# Mutating a nanobody against a Prolixibacteraceae helicase

A site that mixes exposed hydrocarbon with positive charges and backbone polar groups poses a chemical problem: a binder must cover the nonpolar surface without leaving polar groups buried and unpaired. The site studied here belonged to a superfamily II DNA or RNA helicase from Prolixibacteraceae, possibly a single domain of it, and the binder was a nanobody. All structures, and all gains, losses and ties in binding, were computed rather than measured.

Target sequence: MKDDNGWEIVSTYSTKEAVDDGFLVKVDSKASEEAGIKFPVYLTRAAWDKYVEVPKGMEQLQNVSGRLWDVLYMFAFHARNVSSNFLQYDFISYLPDEGNWEPNEKLETPENRLNRLVTLKAVIQAQDFDDPSPAIFIMKPNED

Starting nanobody: EVQLVESGGGLVQAGGSLRLSCVASGINVEDNLLAWYRQPPGNERDWVATIQGDLKFYADSVKGRFTVSRDNAKNTLYLQMNSLEPEDTATYYCWDTDNKIWGQGTLVTVSS

Co-folded model of the target and the binder:
């Protein structure tokens, strides 16, 4: 809720509030550690819903843990030679061929229209206002 | 008991270099998520660099000038600081994220 000086409230929106409001999903630490990441990891809701949640109709072929692992493992792989708190990386996501393509996605091969080469963005910054520990925030490239 | 002890701070002229060390006991530097922070005089403590395994991340203000590393045999975390500027003047702290433990700090002063 905004106070009488509403722009000050925007400057204090926390990571915890974003998780509670559903804009971020905090990755379970066991899942991130299996991918070799001890940093706290968050995905935006938009990235989670499309690339981690199992698409309708694919429940027998896919599971959340495997899709999450693909996102996290490829981050860790690409981050090894990066000296920045920002990177973009690609991974392959299995998605239904129903015309729901986004700008960060392209066909991996012409023969398999279900495999998309997906670009994600990762930002490394303080976990929250009261926790200076760095955390990893993974999102679609056009997200803030 | 987990303990982190920093050393290597001192007075250096702008453009110079220093290497800070953080000797750990009670943990393995190879396994833990470790970081360097700094507190400029009269200011809040700022993140500088973090290392976990092969993953290394740096604050934008130090990228290209500072390098974090470790020596597992000596159980020591390092911060190599090159091309130092007066705004790098601060007390530098080693931080173990897993145990939430700070070292005592080592003062770096960069003169014009």
């Amino acid at each position: 809720m905004k106070d009488d000086n509403g722009w000050e409230i925007v400057s204090t929106y926390s990571t915890k509030e974003a998780v509670d409001d559903g804009f971020l999903v905090k990755v379970d630490s066991k899942a991130s550690e299996e991918a070799g990441i001890k940093f706290p990891v968050y995905l935006t809701r938009a990235a989670w819903d499309k690339y981690v949640e199992v698409p309708k109709g694919m429940e027998q072929l896919q599971n959340v843990s495997g899709r999450l692992w693909d996102v996290l493992y490829m981050f860790a792989f690409h981050a090894r030679n990066v000296s920045s708190n920002f990177l973009q990386y690609d991974f392959i996501s299995y998605l239904p061929d129903e015309g729901n393509w986004e700008p960060n996605e392209k066909l991996e091969t012409p023969e398999n229209r279900l495999n998309r080469l997906v670009t994600l963005k990762a930002v490394i910054q303080a976990q929250d206002f009261d926790d200076p520990s760095p955390a990893i925030f993974i999102m679609k490239p056009n997200e803030d | 008991e987990v303990q982190l002890v920093e050393s290597g701070g001192g007075l250096v002229q702008a453009g110079g270099s220093l290497r800070l060390s953080c000797v750990a006991s009670g943990i393995n530097v190879e396994d833990n998520l470790l970081a360097w922070y700094r507190q400029p005089p009269g200011n809040e403590r700022d993140w500088v660099a973090t290392i976990q395994g092969d993953l290394k991340f740096y604050a934008d203000s130090v990228k290209g000038r500072f390098t974090v590393s470790r020596d597992n045999a000596k159980n020591t975390l390092y911060l190599q600081m090159n091309s130092l500027e007066p705004e790098d003047t601060a007390t530098y702290y080693c931080w173990d994220t897993d145990n939430k433990i700070w070292g005592q700090g080592t003062l770096v002063t960069v003169s014009s």

Residues were numbered sequentially along each chain, not by an antibody scheme. Each mutant was built on and compared with the working design, the best sequence up to that point.

## 1. Leu55Trp and Trp95Phe

The Leu55Trp, Trp95Phe mutant was predicted to be a weaker binder than the starting design. In CDR2, Leu55 had rested against target Phe39 and Ala79. Tryptophan kept these contacts, reached Ile37, Phe75, Ala76 and Arg80, and hydrogen-bonded to the Ala76 backbone. CDR3 position 95 only grazed target Ser133 with either side chain. The broader contacts did not explain the loss, which could not be assigned to either mutation.

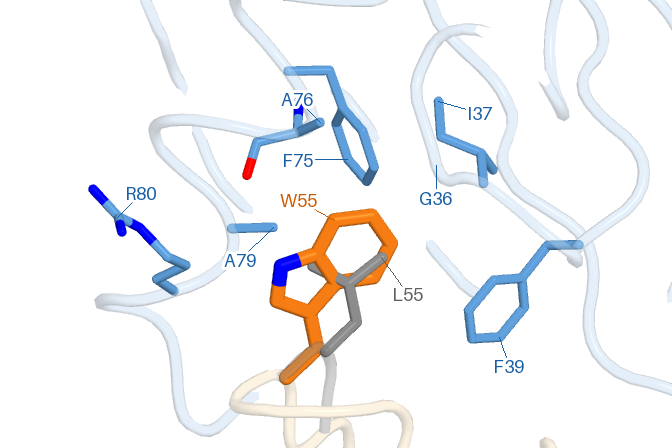
Leu55Trp near target Phe39, Ala76 and Ala79, with the old side chain gray, the new one orange and target residues blue. These views use one predicted model apiece and draw its polar contacts as dashes; some don't hold up in repeat predictions, and the text doesn't count them.

## 2. Asp31Glu and Leu33Met

Asp31Glu and Leu33Met together brought a predicted gain in binding. Both lay in CDR1, where residue 31 kept its backbone hydrogen bond to target Lys38 and residue 33 still lay against Lys38 and Phe39. Flexible methionine may have fitted that surface better, but the contacts were unchanged and neither mutation was tested alone. This mutant became the working design.

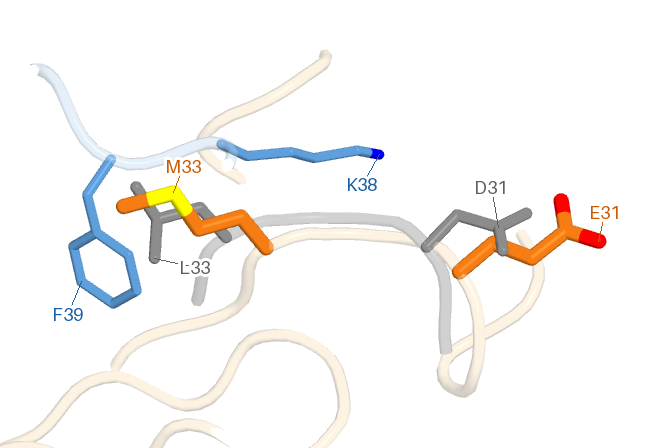
Asp31Glu and Leu33Met beside target Lys38 and Phe39.

## 3. Gln52Asp

With Gln52Asp, the nanobody was expected to bind far worse. Gln52 in CDR2 had hydrogen-bonded to the backbone of target Gly36 and Lys38 while lying against Lys38 and Phe39. The mutant could not be placed reliably on the target. Aspartate is shorter and lacks a side-chain hydrogen-bond donor, so it probably could not engage this loop in the same way.

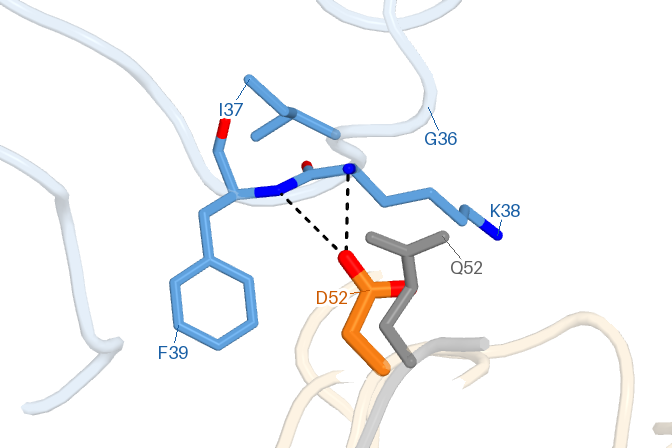
Gln52Asp at the target loop from Gly36 to Phe39.

## 4. Met33Tyr and Thr50Tyr

Once Met33Tyr and Thr50Tyr were introduced, the modelled interaction weakened sharply. Tyr33 still touched target Lys38 but lost Phe39, while Tyr50 in CDR2 retained threonine's contacts with Phe39 and Pro134. Binder Leu55 also lost a contact with target Ala76. Two added rings may have crowded Phe39, although their separate effects were unknown.

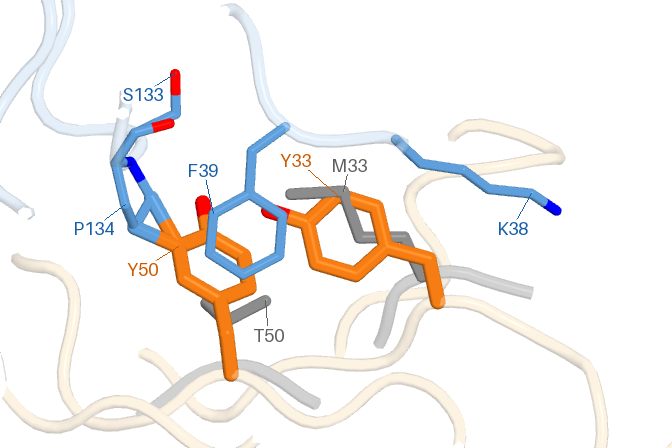
Met33Tyr and Thr50Tyr near target Lys38, Phe39 and Pro134.

## 5. Glu31Arg

In predicted binding, Glu31Arg was neither a clear gain nor a loss, and Glu31 was retained. The hydrogen bond to target Lys38 survived the charge reversal, as expected for a bond made by the binder's backbone. Contacts from binder Tyr37, Thr50 and Leu55 to target Pro132, Pro134 and Ala76, respectively, disappeared at no evident cost.

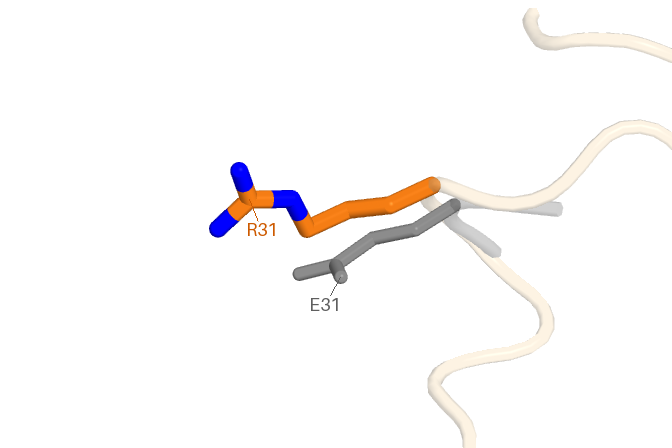
Glu31Arg, with no target residue close enough to be drawn.

## 6. Gln52Phe

Swapping in Gln52Phe left the nanobody a much weaker predicted binder. No dependable pose emerged. A phenyl ring could in principle pack against target Phe39, but it cannot replace glutamine's hydrogen bonds to the Gly36 and Lys38 backbone. Together with the aspartate result, this suggested a need for both the reach and the amide of glutamine.

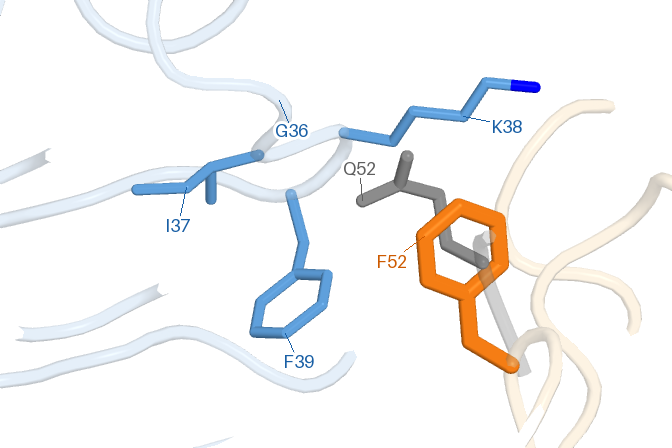
Gln52Phe beside target Gly36, Lys38 and Phe39.

## 7. Glu31Ile and Leu55Tyr

The Glu31Ile, Leu55Tyr mutant was computed to be a far weaker binder than the working design. Glu31 had bonded to target Lys38 through its backbone, and Leu55 had nestled against Phe39, Ala76 and Ala79. The mutant's position on the target was uncertain. Since position 31 had tolerated arginine, Leu55Tyr was the likelier cause, though this pair could not establish that.

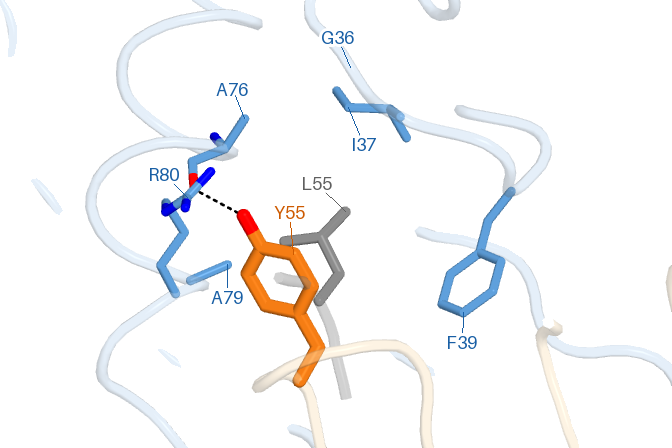
Leu55Tyr near target Phe39, Ala76 and Ala79.

## 8. Asp98Gln

Asp98Gln caused a large predicted loss in complex formation. Asp98 in CDR3 had formed a salt bridge with target Lys38, whereas neutral glutamine found no stable partner. Binder Met33, Trp47 and Leu55 lost contacts with target Lys38, Pro134 and Ala76, respectively. New contacts near target Pro132 and Ser133, and a salt bridge from binder Lys100 to target Asp131, did not compensate. The original charge pair probably helped hold the nanobody in position.

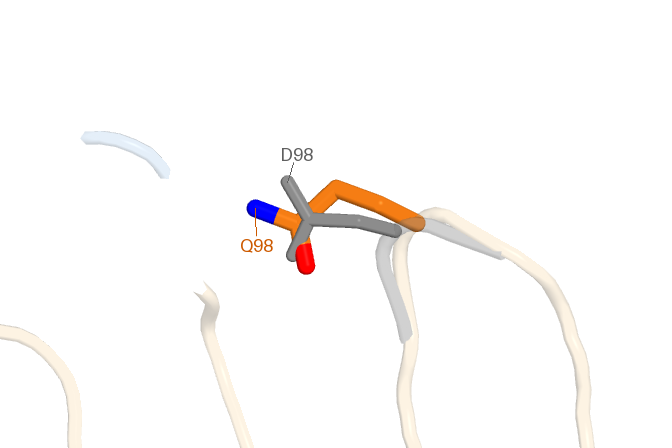
Asp98Gln, with the old binder laid onto the new pose and no target residue close enough to be drawn.

## 9. Asp98Tyr

With Asp98Tyr, the nanobody was predicted to bind much worse. The salt bridge to target Lys38 could no longer form, and no reliable complex was obtained. Aromatic rings can interact favorably with lysine, but tyrosine apparently could not stand in for the carboxylate here.

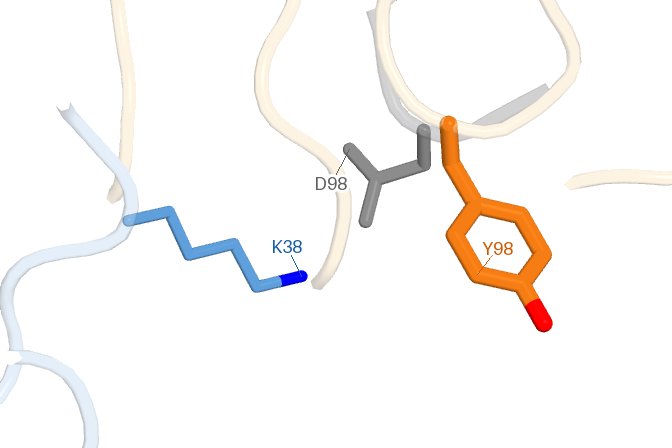
Asp98Tyr near target Lys38, with the mutant laid onto the earlier design's pose.

## 10. Thr50Ser

Once Thr50Ser was introduced, the modelled interaction remained about as strong, and Thr50 was kept. Serine still touched target Phe39 but no longer reached Pro134. Threonine's methyl group and the proline contact therefore seemed to contribute little.

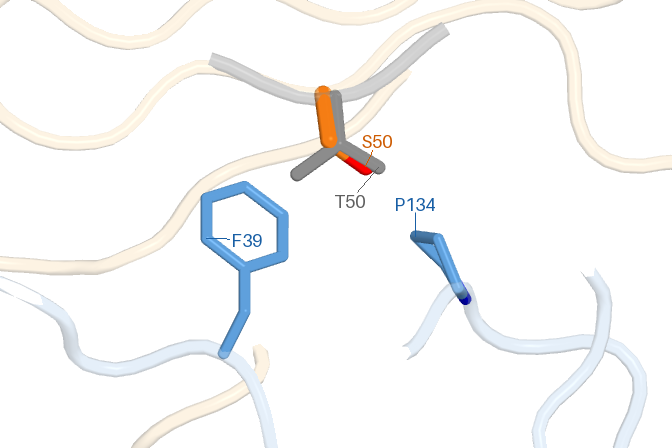
Thr50Ser beside target Phe39 and Pro134.

## 11. Leu55Tyr

In terms of predicted binding, Leu55Tyr alone was a long step backward. Leucine had sat between target Phe39 and the helix bearing Ala76 and Ala79, but the tyrosine mutant had no well-defined pose. This mutation was thus sufficient to account for the loss in mutant 7. Size alone was an unlikely cause, since the larger tryptophan had been accommodated in mutant 1; tyrosine's shape or hydroxyl may have suited this nonpolar patch poorly.

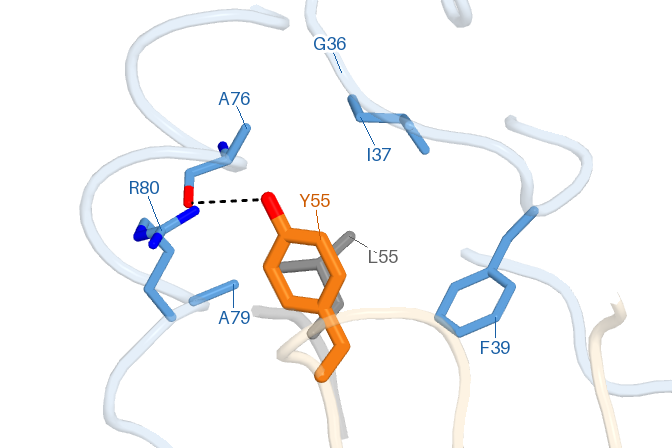
Leu55Tyr beside target Phe39, Ala76, Ala79 and Arg80.

## 12. Phe57Gln

Swapping in Phe57Gln made the nanobody a far weaker binder by prediction. Phe57 in CDR2 had packed against a hydrophobic cluster of target Phe39, Phe75 and Ile124. The mutant could not be positioned with confidence, plausibly because a polar amide covered this cluster poorly and found no hydrogen-bonding partner among its side chains.

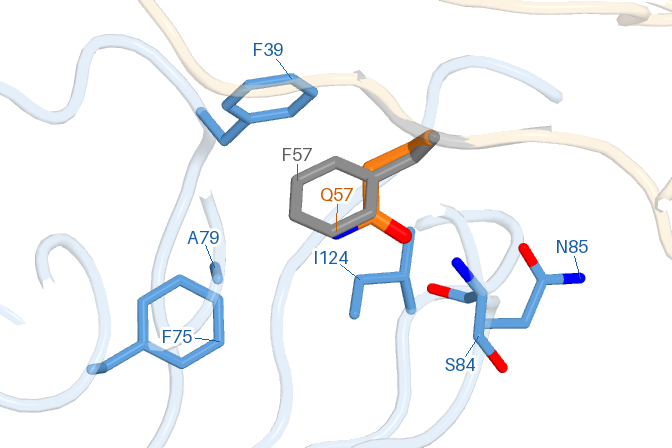
Phe57Gln near target Phe39, Phe75 and Ile124, with the mutant laid onto the earlier design's pose.

## 13. Asp54Glu and Leu55Gly

The Asp54Glu, Leu55Gly mutant was expected to be a much weaker binder than the working design. Asp54 in CDR2 had lain against target Arg80, next to Leu55 on Phe39, Ala76 and Ala79. No convincing pose was found. Glutamate preserved the charge, whereas glycine removed the nonpolar side chain and probably loosened the loop, making it the more plausible cause, although the two effects were not separated here.

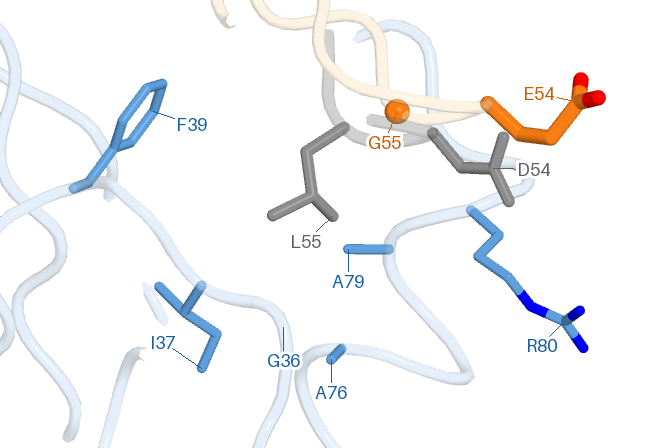
Asp54Glu and Leu55Gly near target Phe39, Ala79 and Arg80.

## 14. Asp98Trp

Asp98Trp produced a large loss in computed binding. Like tyrosine, tryptophan removed the charge that had paired with target Lys38 and left the pose unresolved. Because the smaller glutamine had also fared badly, the missing charge explained the series better than bulk alone.

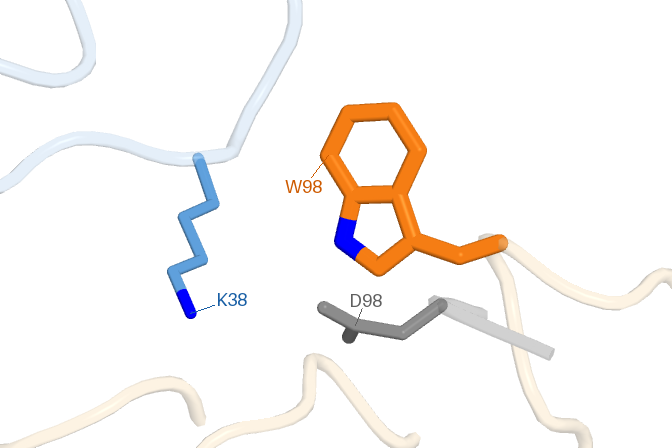
Asp98Trp beside target Lys38.

## 15. Tyr58Lys

With Tyr58Lys, the nanobody was predicted to bind better. Tyr58 in CDR2 had touched target Ser83 and hydrogen-bonded through its backbone to Asn85. Lysine kept only the Ser83 contact, and binder Leu55 lost Ala76. The contacts did not account for the gain, though a flexible, charged side chain may have suited this polar loop. The mutant became the working design.

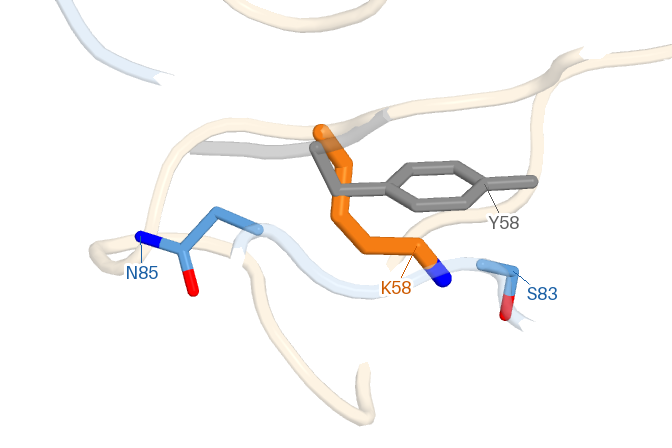
Tyr58Lys beside target Ser83 and Asn85.

## 16. Asp54Glu

Once Asp54Glu was introduced by itself, the modelled interaction strengthened, and the mutation was carried forward. Both acids packed against target Arg80 and formed a salt bridge with it, while binder Lys58 now also reached target Ser84. The extra methylene may have eased the geometry of the charge pair. The result also pointed to Leu55Gly as the liability in mutant 13, although that mutant had lacked Lys58.

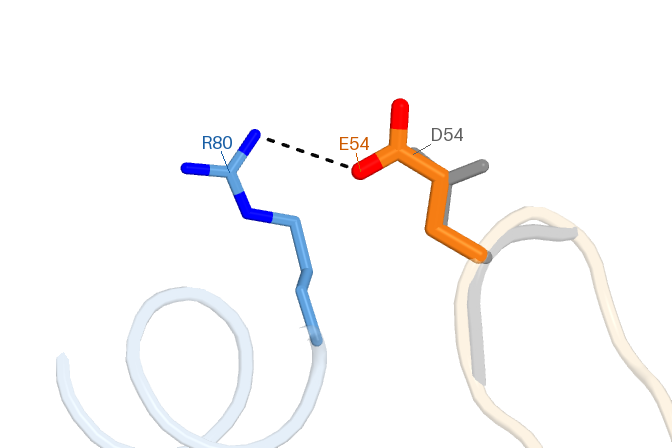
Asp54Glu beside target Arg80.

## 17. Phe57Val and Asp98Glu

In predicted binding, Phe57Val with Asp98Glu fell far below the working design. Phe57 had covered target Phe39, Phe75, Ala79 and Ile124, and Asp98 had paired with Lys38. The mutant lacked a reliable pose. Valine may have been too small for the cluster, or glutamate too long for the salt bridge; neither was tested alone.

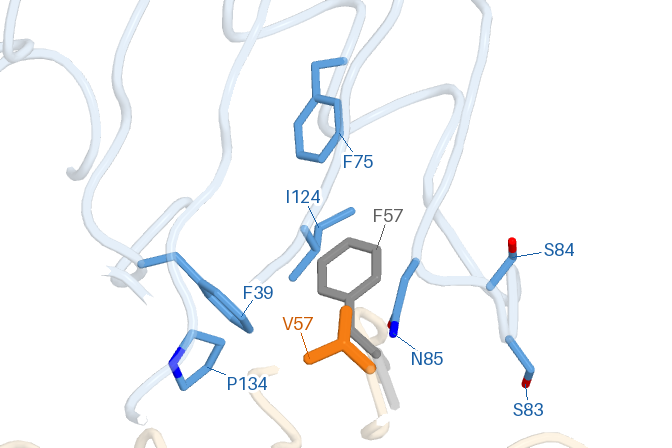
Phe57Val near target Phe39, Phe75 and Ile124.

## The final design and what the target favored

The best design was mutant 16, which carried Asp31Glu, Leu33Met, Asp54Glu and Tyr58Lys. It had a confidently modelled interface and was predicted to bind far better than the starting nanobody.

Final sequence: EVQLVESGGGLVQAGGSLRLSCVASGINVEENMLAWYRQPPGNERDWVATIQGELKFKADSVKGRFTVSRDNAKNTLYLQMNSLEPEDTATYYCWDTDNKIWGQGTLVTVSS

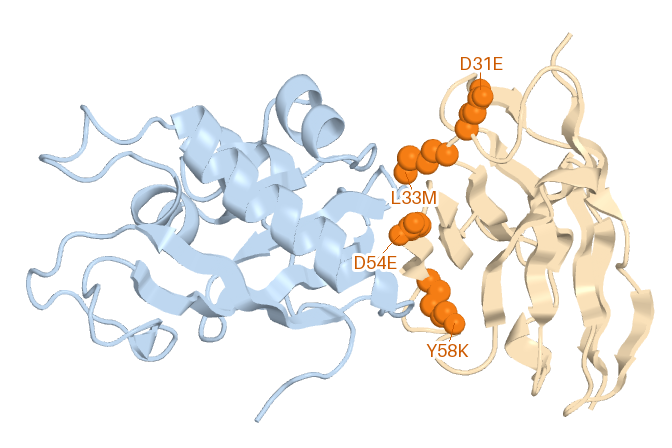
The final complex, with the target pale blue, the binder pale orange and side chains that differ from the start shown as orange spheres.

The predictions favored an interface centered on target Lys38 and Phe39. Binder Gln52 supplied an amide for the backbone of that loop, and Asp98 a carboxylate for Lys38. Leu55 and Phe57 provided aliphatic and aromatic cover for the patch formed by target Phe39, Phe75, Ala79 and Ile124, while framework Tyr37 and Trp47, never mutated, lay against target Pro132 and Pro134.

Around this core, the predictions preferred glutamate at binder position 54 against target Arg80, lysine at 58 beside target Ser83 and Ser84, and Met33 together with Glu31. Position 31 tolerated either charge, and position 50 either threonine or serine. They argued against removing the charge at 98, replacing Gln52, making 57 polar or placing tyrosine at 55 and, from paired mutations only, against tryptophan or glycine at 55, tyrosines at 33 and 50, and Val57 with Glu98.